Side-chain edits in a minibinder against a MaoC-like protein

The target is a MaoC-like domain-containing protein from Alphaproteobacteria.

Target sequence: MPPLQPLCLYDDADPARWIGREVGISSWHTIDQEMINGFGRVTKDWDKMHVDPEWCHAHSPLGTPISFGFLTVSLLTVMLNECHIRPHDEVATFNYGFNRLRIVSPVRVGSRVRGHFTLQDIAARQPCRYQATYAVTVEIEGEDKPALVAEWLLVTDTAKPRAKLDARIAA

Starting binder sequence: SLKMQIKKTEENMARMMALIKEYDKAIKSGKKLSKLAKAIYKKAIKEYKDLKKEKKELKKQLKKAEQ

The two are predicted to dock like this:
């Protein structure tokens, strides 16, 4: 795991100066068959395109198993956590949702994926409760199209207010 | 503080430079970058230059504030 940075986005003297900039890049994550099968088991989805390598070799137009689109979505949390953007006095962070989400391309078993996070907006809902919007692209190593593109909304509660953010009201 | 803003700018410059170097190494090894990788590479180069410019401005402000 990459080391946690002592200074995060929320602890910048002016966090809004990062709007429009890439603020995080995850490490590469390998999507292996065991991970795919585990996700299928937990979500009760046994579609042969995901879990049956022999069937995929013989019958799938892709020739190999592919990951679940929602498995890629599920990995966004670990990918963002690697970017060390969480405040030192975090009380909680909540997945608030997505303004948009597109699962663009299949991810073949054995592929490496990496998250790219651009800060699209950051503002206060109220003191100590802040909403960030990230433009997300999940890169598939060597592929022309991403696995996923999204506008991801996260709400973070902090123990102490941020005066510069409190001047920016979330929509 | 201005010193903290400079530090954060330098940290993101390092993040962009690491990405640039990763793709430089791939090109030097003879690999053809995908269309998405080319776009990421070009964006990282632009962002690095923009951050370098902002760092210079922050250092100028810090020097003035310390007079």
């Amino acid at each position: 795991m990459p080391p946690l940075q002592p200074l995060c986005l929320y602890d910048d003297a002016d966090p809004a100066r990062w709007i429009g900039r890439e603020v995080g890049i995850s490490s590469w994550h390998t999507i292996d068959q065991e991970m795919i099968n585990g996700f299928g088991r937990v979500t009760k989805d046994w579609d042969k395109m995901h879990v049956d390598p022999e069937w995929c070799h013989a019958h799938s137009p892709l020739g190999t198993p592919i990951s679940f689109g929602f498995l890629t979505v599920s990995l966004l949390t670990v990918m963002l956590n690697e970017c060390h953007i969480r405040p030192h006095d975090e009380v909680a962070t909540f997945n608030y949702g997505f303004n948009r989400l597109r699962i663009v391309s299949p991810v073949r078993v054995g592929s490496r994926v990496r998250g790219h996070f651009t800060l699209q907006d950051i503002a206060a809902r109220q003191p100590c409760r802040y909403q960030a919007t990230y433009a997300v692209t999940v890169e598939i190593e060597g592929e022309d199209k991403p696995a996923l593109v999204a506008e991801w909304l996260l709400v973070t509660d902090t123990a102490k207010p941020r005066a510069k953010l409190d001047a920016r009201i979330a929509a | 503080s201005l010193k903290m803003q400079i530090k954060k700018t330098e940290e993101n410059m390092a993040r962009m430079m690491a990405l640039i170097k990763e793709y430089d190494k791939a090109i030097k090894s003879g690999k053809k970058l995908s269309k998405l990788a080319k776009a990421i590479y070009k964006k990282a180069i632009k962002e690095y230059k923009d951050l370098k410019k902002e760092k210079k401005e922050l250092k100028k402000q810090l020097k003035k504030a310390e007079q």

All structures and binding outcomes described here are computed predictions, and none comes from an experiment.

The first variant applies R15H and I40L to the starting binder, the initial template. Binder R15 hydrogen-bonds to the backbone of target V23 and rests on target I25, while I40 lies against target H116 and E139. The pair is predicted to diminish binding greatly. L40 keeps the same partners, but H15 shifts to target L4, suggesting that histidine cannot reproduce the arginine's backbone bond.

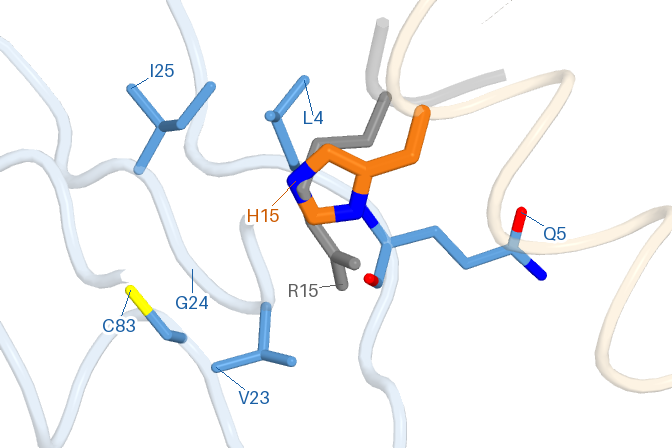
R15H near target V23, I25 and L4, with the old side chain gray, the new one orange and target residues blue. The close-ups each come from a single predicted structure, whose polar contacts are dashed; some don't hold up in repeat predictions, and the text doesn't count them.

The next variant carries E11Y and S29N, both in the first helix. Binder E11 only grazes target Q5 and L7, and S29 has no lasting contact. These edits are predicted to boost binding, and the variant becomes the template. Y11 lies along target L4, Q5, P6 and L7, and binder R15 gains a bond to the backbone of target C83. Since N29 remains unengaged, the ring covering this largely nonpolar loop is the likelier cause.

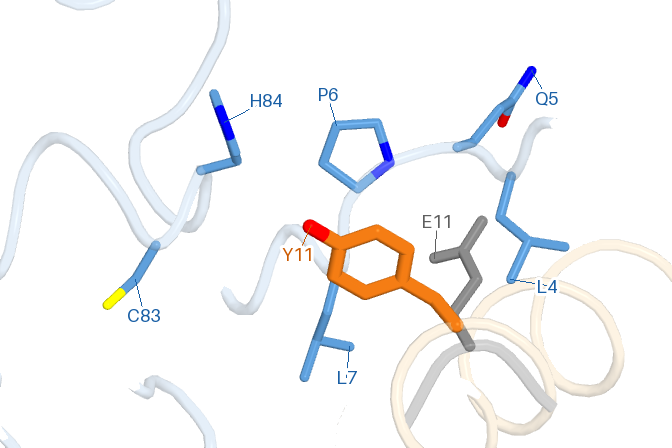
E11Y beside target L4, Q5, P6 and L7.

M16Y and L36A replace a methionine that touches target E22 and a second-helix leucine seated on target E139, D144 and P146. The combination is predicted to be severely damaging. No reliable bound arrangement emerges, so contacts cannot show whether the added bulk or the lost packing is responsible.

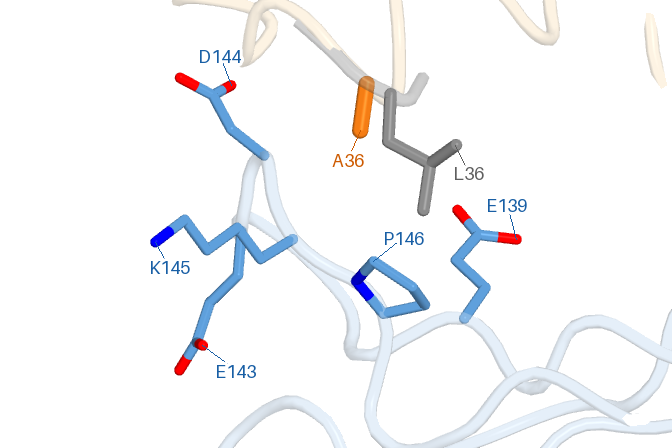
L36A with target E139, D144 and P146.

Y11F removes the hydroxyl from the ring on target residues 4 to 7, and R15E reverses the charge of the residue bonded to the backbone of target V23 and C83. Together they are predicted to diminish binding sharply. F11 retains target Q5 and P6, E15 hardly reaches the target, and binder N12 loses its bond to target E22. A carboxylate cannot donate hydrogen bonds to backbone carbonyls, which probably explains much of the loss.

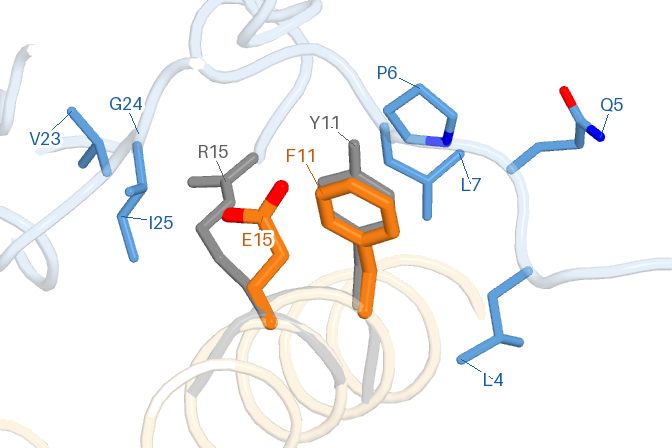
Y11F and R15E with target L4 to L7 and V23 to I25.

Another variant combines E22L and K35P. Binder E22 hydrogen-bonds to target W28 and forms a salt bridge with target R114, while the K35 backbone bonds to target D144. Predicted binding is greatly diminished, and the binder cannot be placed with confidence. Leucine cannot make the glutamate's polar contacts and proline lacks an amide hydrogen, so either edit could be at fault.

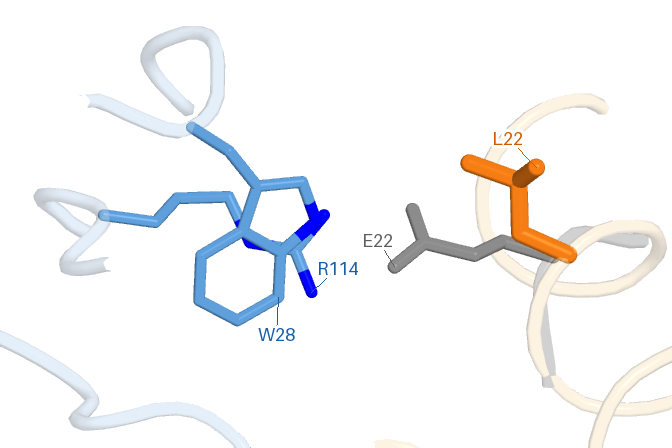
E22L, overlaid on the template's pose, near target W28 and R114.

T9K and R15K put lysines in place of the threonine bonded to target R17 and the arginine bridging target V23 and C83. This is predicted to be highly damaging, and the bound position is uncertain. K9 may repel target R17, and K15, although still positive, lacks the branched head that can span separate backbone groups.

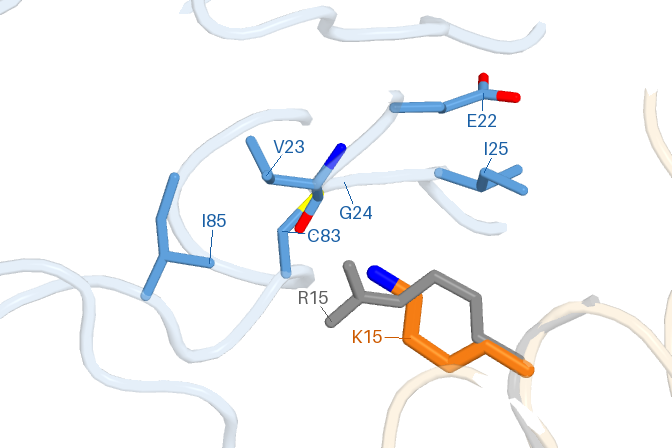
R15K, overlaid on the template's pose, near target V23 and C83.

Y11V shrinks the residue covering target L4 to L7, and S34T adds a methyl group to the loop serine that touches target G142 and bonds to the backbone of target E143. The variant is predicted to diminish binding. V11 reaches only target Q5 and L7. T34 keeps the bond and meets target D144, which binder L36 no longer touches. Reduced coverage or crowding at the loop could account for the decline.

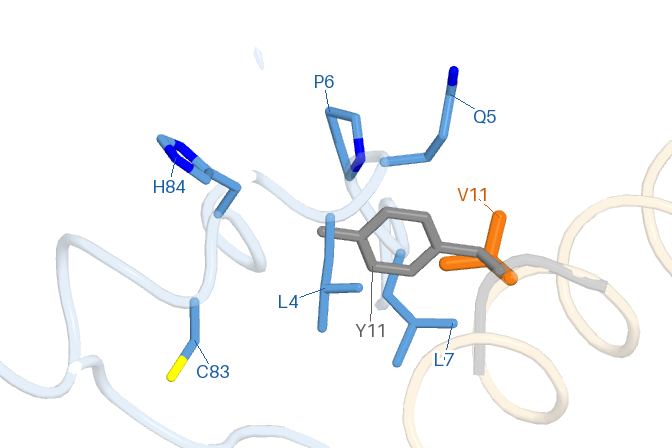
Y11V beside target L4, Q5, P6 and L7.

Y11V is then paired with K8I, which replaces a lysine that touches target L7 and D12 and bonds to the backbone of target C8. The pairing is predicted to be advantageous, and both edits enter the template. I8 nestles among target L7, C8, D12 and W18, V11 touches target Q5, and binder Q5 gains a hydrogen bond to target D12. Nonpolar packing by isoleucine plausibly outweighs the lost bond and ring, although K8I is not tested alone.

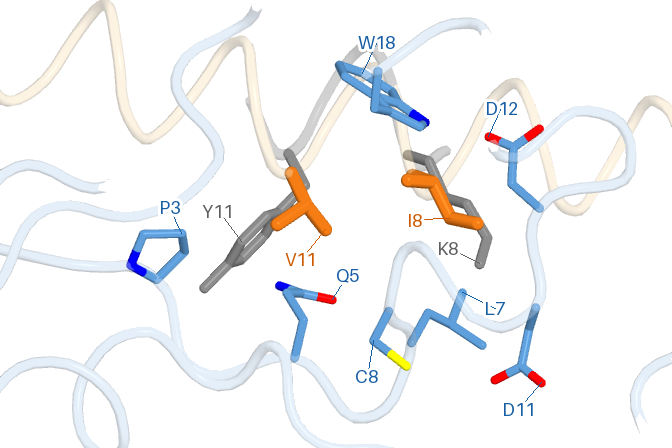
K8I and Y11V among target Q5, L7, C8, D12 and W18.

Q5M and V11S alter the glutamine that contacts target D12, A13 and R17 and the valine resting on target Q5. Both are predicted to be tolerated, with binding about the same, and the template stands. M5 lies against target A13 and R17 and keeps its backbone bond to the latter, while S11 merely brushes target P6. Neither replaced side chain appears essential here.

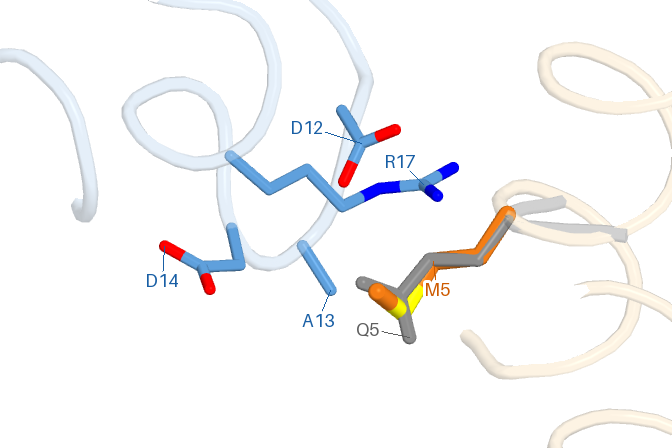
Q5M with target D12, A13 and R17.

R15H returns alongside I40T, changing the arginine bonded to target V23 and C83 and the isoleucine on target H116 and E139. A large fall in binding is predicted. H15 again moves to target L4, T40 scarcely meets target H116, and binder N12, M16 and E22 each lose a contact. The similar result from both H15 variants suggests that arginine helps seat the first helix.

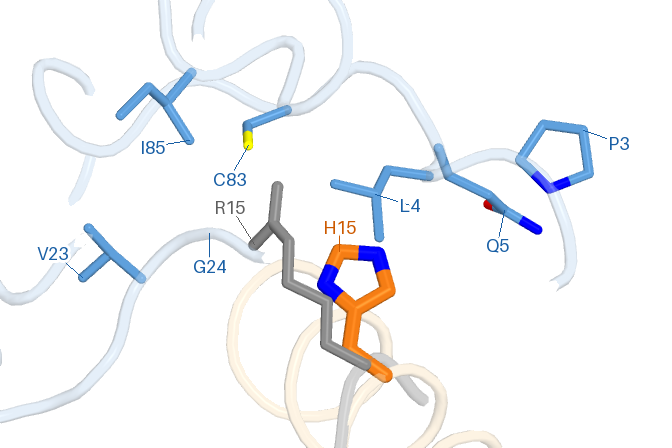
R15H with target L4, V23 and C83.

E22V replaces the binder glutamate that engages target W28 and R114, and A37F enlarges an alanine in faint contact with target E139. The edits are predicted to be very damaging, leaving no dependable model of the complex. Loss of the salt bridge and a clash from the ring are both possible causes.

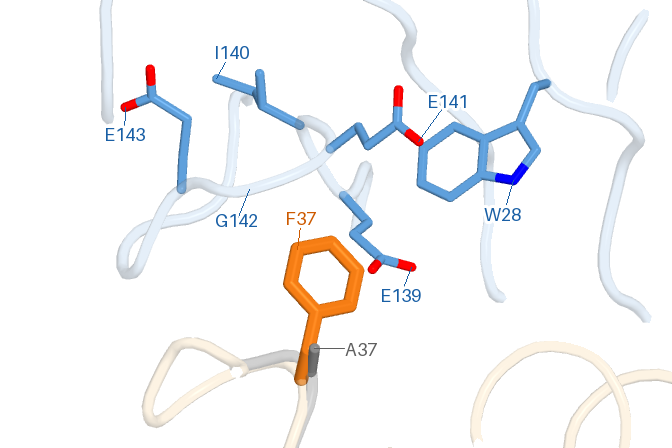
A37F, overlaid on the template's pose, near target W28 and E139 to E143.

In the following variant, M16I and L51T change the residues lying against target E22 and W18, respectively. Binding is predicted to diminish. I16 has no stable partner, and T51 trades the tryptophan for a hydrogen bond to target R21. Binder R15 also turns from target V23 and C83 toward target E22. The new polar contacts apparently fail to repay those losses.

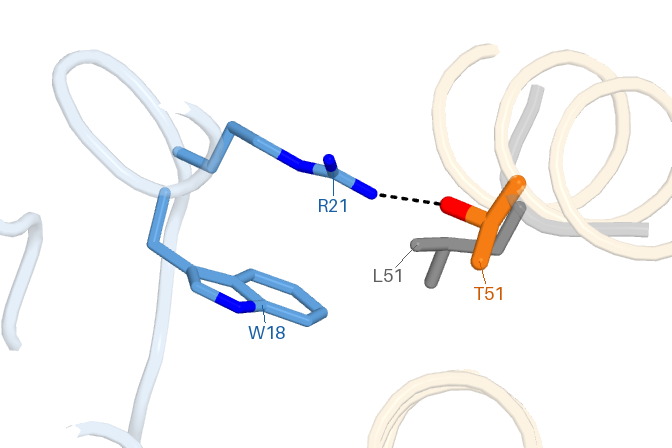
L51T beside target W18 and R21.

A18R lengthens an alanine that just reaches target M1, while Y23H replaces a tyrosine hydrogen-bonded to target R114 and E139. The variant is predicted to be tolerated, with little change, and is not carried forward. R18 finds no steady partner, H23 only skims target R114, and binder E22 loses its bond to target W28. These hydrogen bonds seem dispensable while the neighboring salt bridge persists.

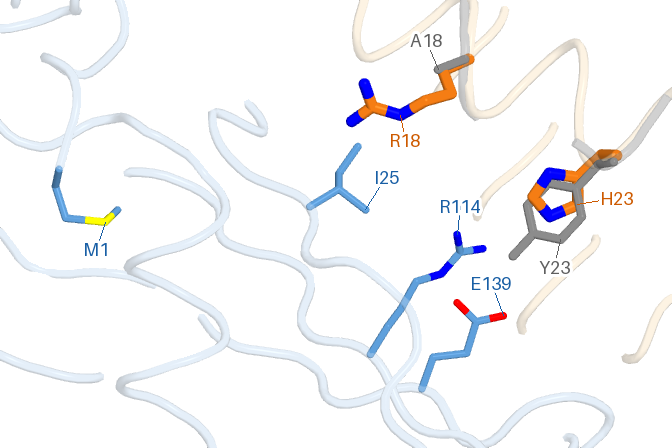
Y23H and A18R with target M1, R114 and E139.

L36M and E47K, both in the second helix, alter the leucine on target E139, D144 and P146 and the glutamate paired with target R21. They are predicted to diminish binding markedly. M36 keeps the leucine's partners, whereas K47 loses the salt bridge, and the contacts of binder Q5 rearrange. A positive charge facing target R21 is the more likely problem.

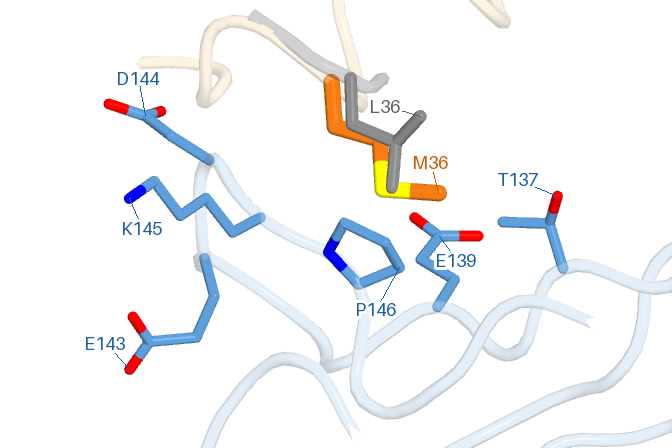
L36M with target E139, D144 and P146.

E22G removes the side chain bonded to target W28 and R114, and S34R puts a long residue where serine fits against target G142 to D144. The prediction is heavily damaging, with no well-defined placement of the binder. Glycine forfeits the salt bridge and may loosen the helix, while arginine may crowd the loop. Every variant lacking binder E22 fares similarly, though each carries a second edit.

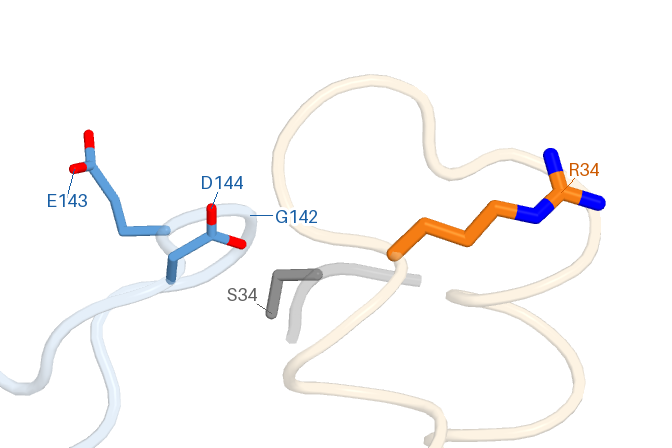
S34R, overlaid on the template's pose, near target G142, E143 and D144.

A14I changes an alanine without a regular target partner, and E54Q neutralizes the glutamate that pairs with target R17 and R21. This variant is predicted to be damaging. I14 stays unengaged, Q54 keeps only a hydrogen bond to target R21, and binder Q5 and T9 lose their bonds to target R17. The negative charge probably helps hold these arginines in place.

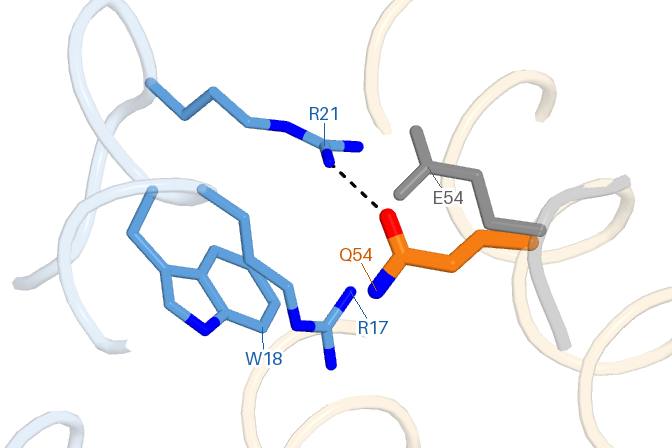
E54Q beside target R17, W18 and R21.

L36A and E47D shorten the leucine on target E139, D144 and P146 and the glutamate bridging to target R21. Predicted binding diminishes steeply. A36 touches only target D144, and D47 makes no persistent contact despite keeping its charge. Both side chains seem too short for their sites.

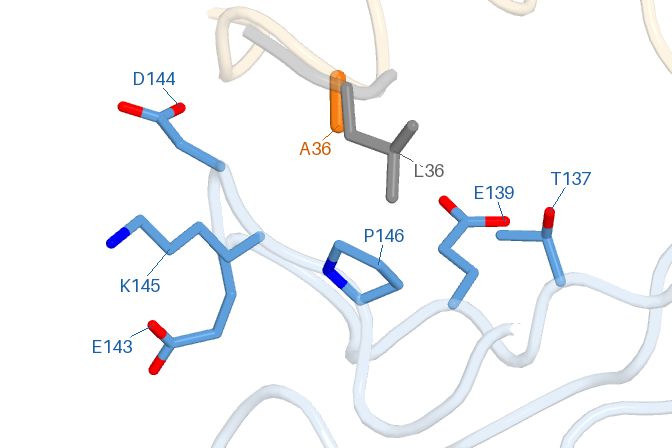
L36A facing target E139, D144 and P146.

The best design overall is the template carrying K8I, E11V (by way of tyrosine) and S29N. It is predicted to bind far better than the starting binder, and its interface is modelled with confidence.

Final binder sequence: SLKMQIKITEVNMARMMALIKEYDKAIKNGKKLSKLAKAIYKKAIKEYKDLKKEKKELKKQLKKAEQ

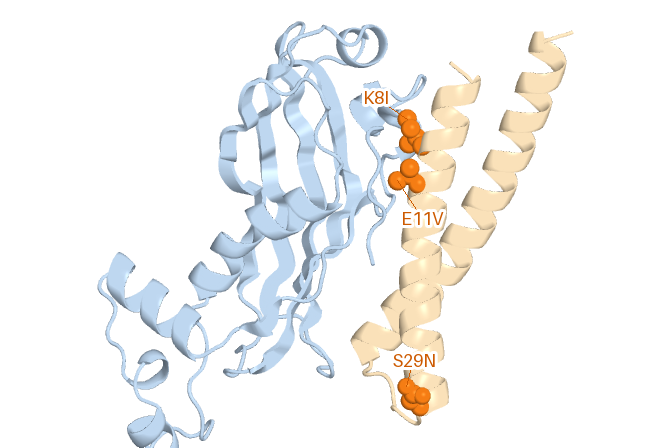
The final complex, with the target pale blue, the binder pale orange and side chains that differ from the start as orange spheres.

Along the binder's first helix, the predictions favor a nonpolar residue such as isoleucine at position 8, against target L7 and W18, arginine at 15 for the backbone of target V23 and C83, and glutamate at 22 for target R114. Along the second, they favor a leucine-sized side chain at 36, over target E139, D144 and P146, and glutamates at 47 and 54 facing target R21 and R17. They also support keeping binder M16, S34 and L51, while positions 5, 11, 18 and 23 appear more permissive.

The changes to avoid are replacing binder R15, even with another basic residue, removing or shortening the salt-bridging glutamates, trimming L36 to alanine, and placing lysine opposite the target's arginines. Because the edits come in pairs, these preferences for individual positions remain inferences.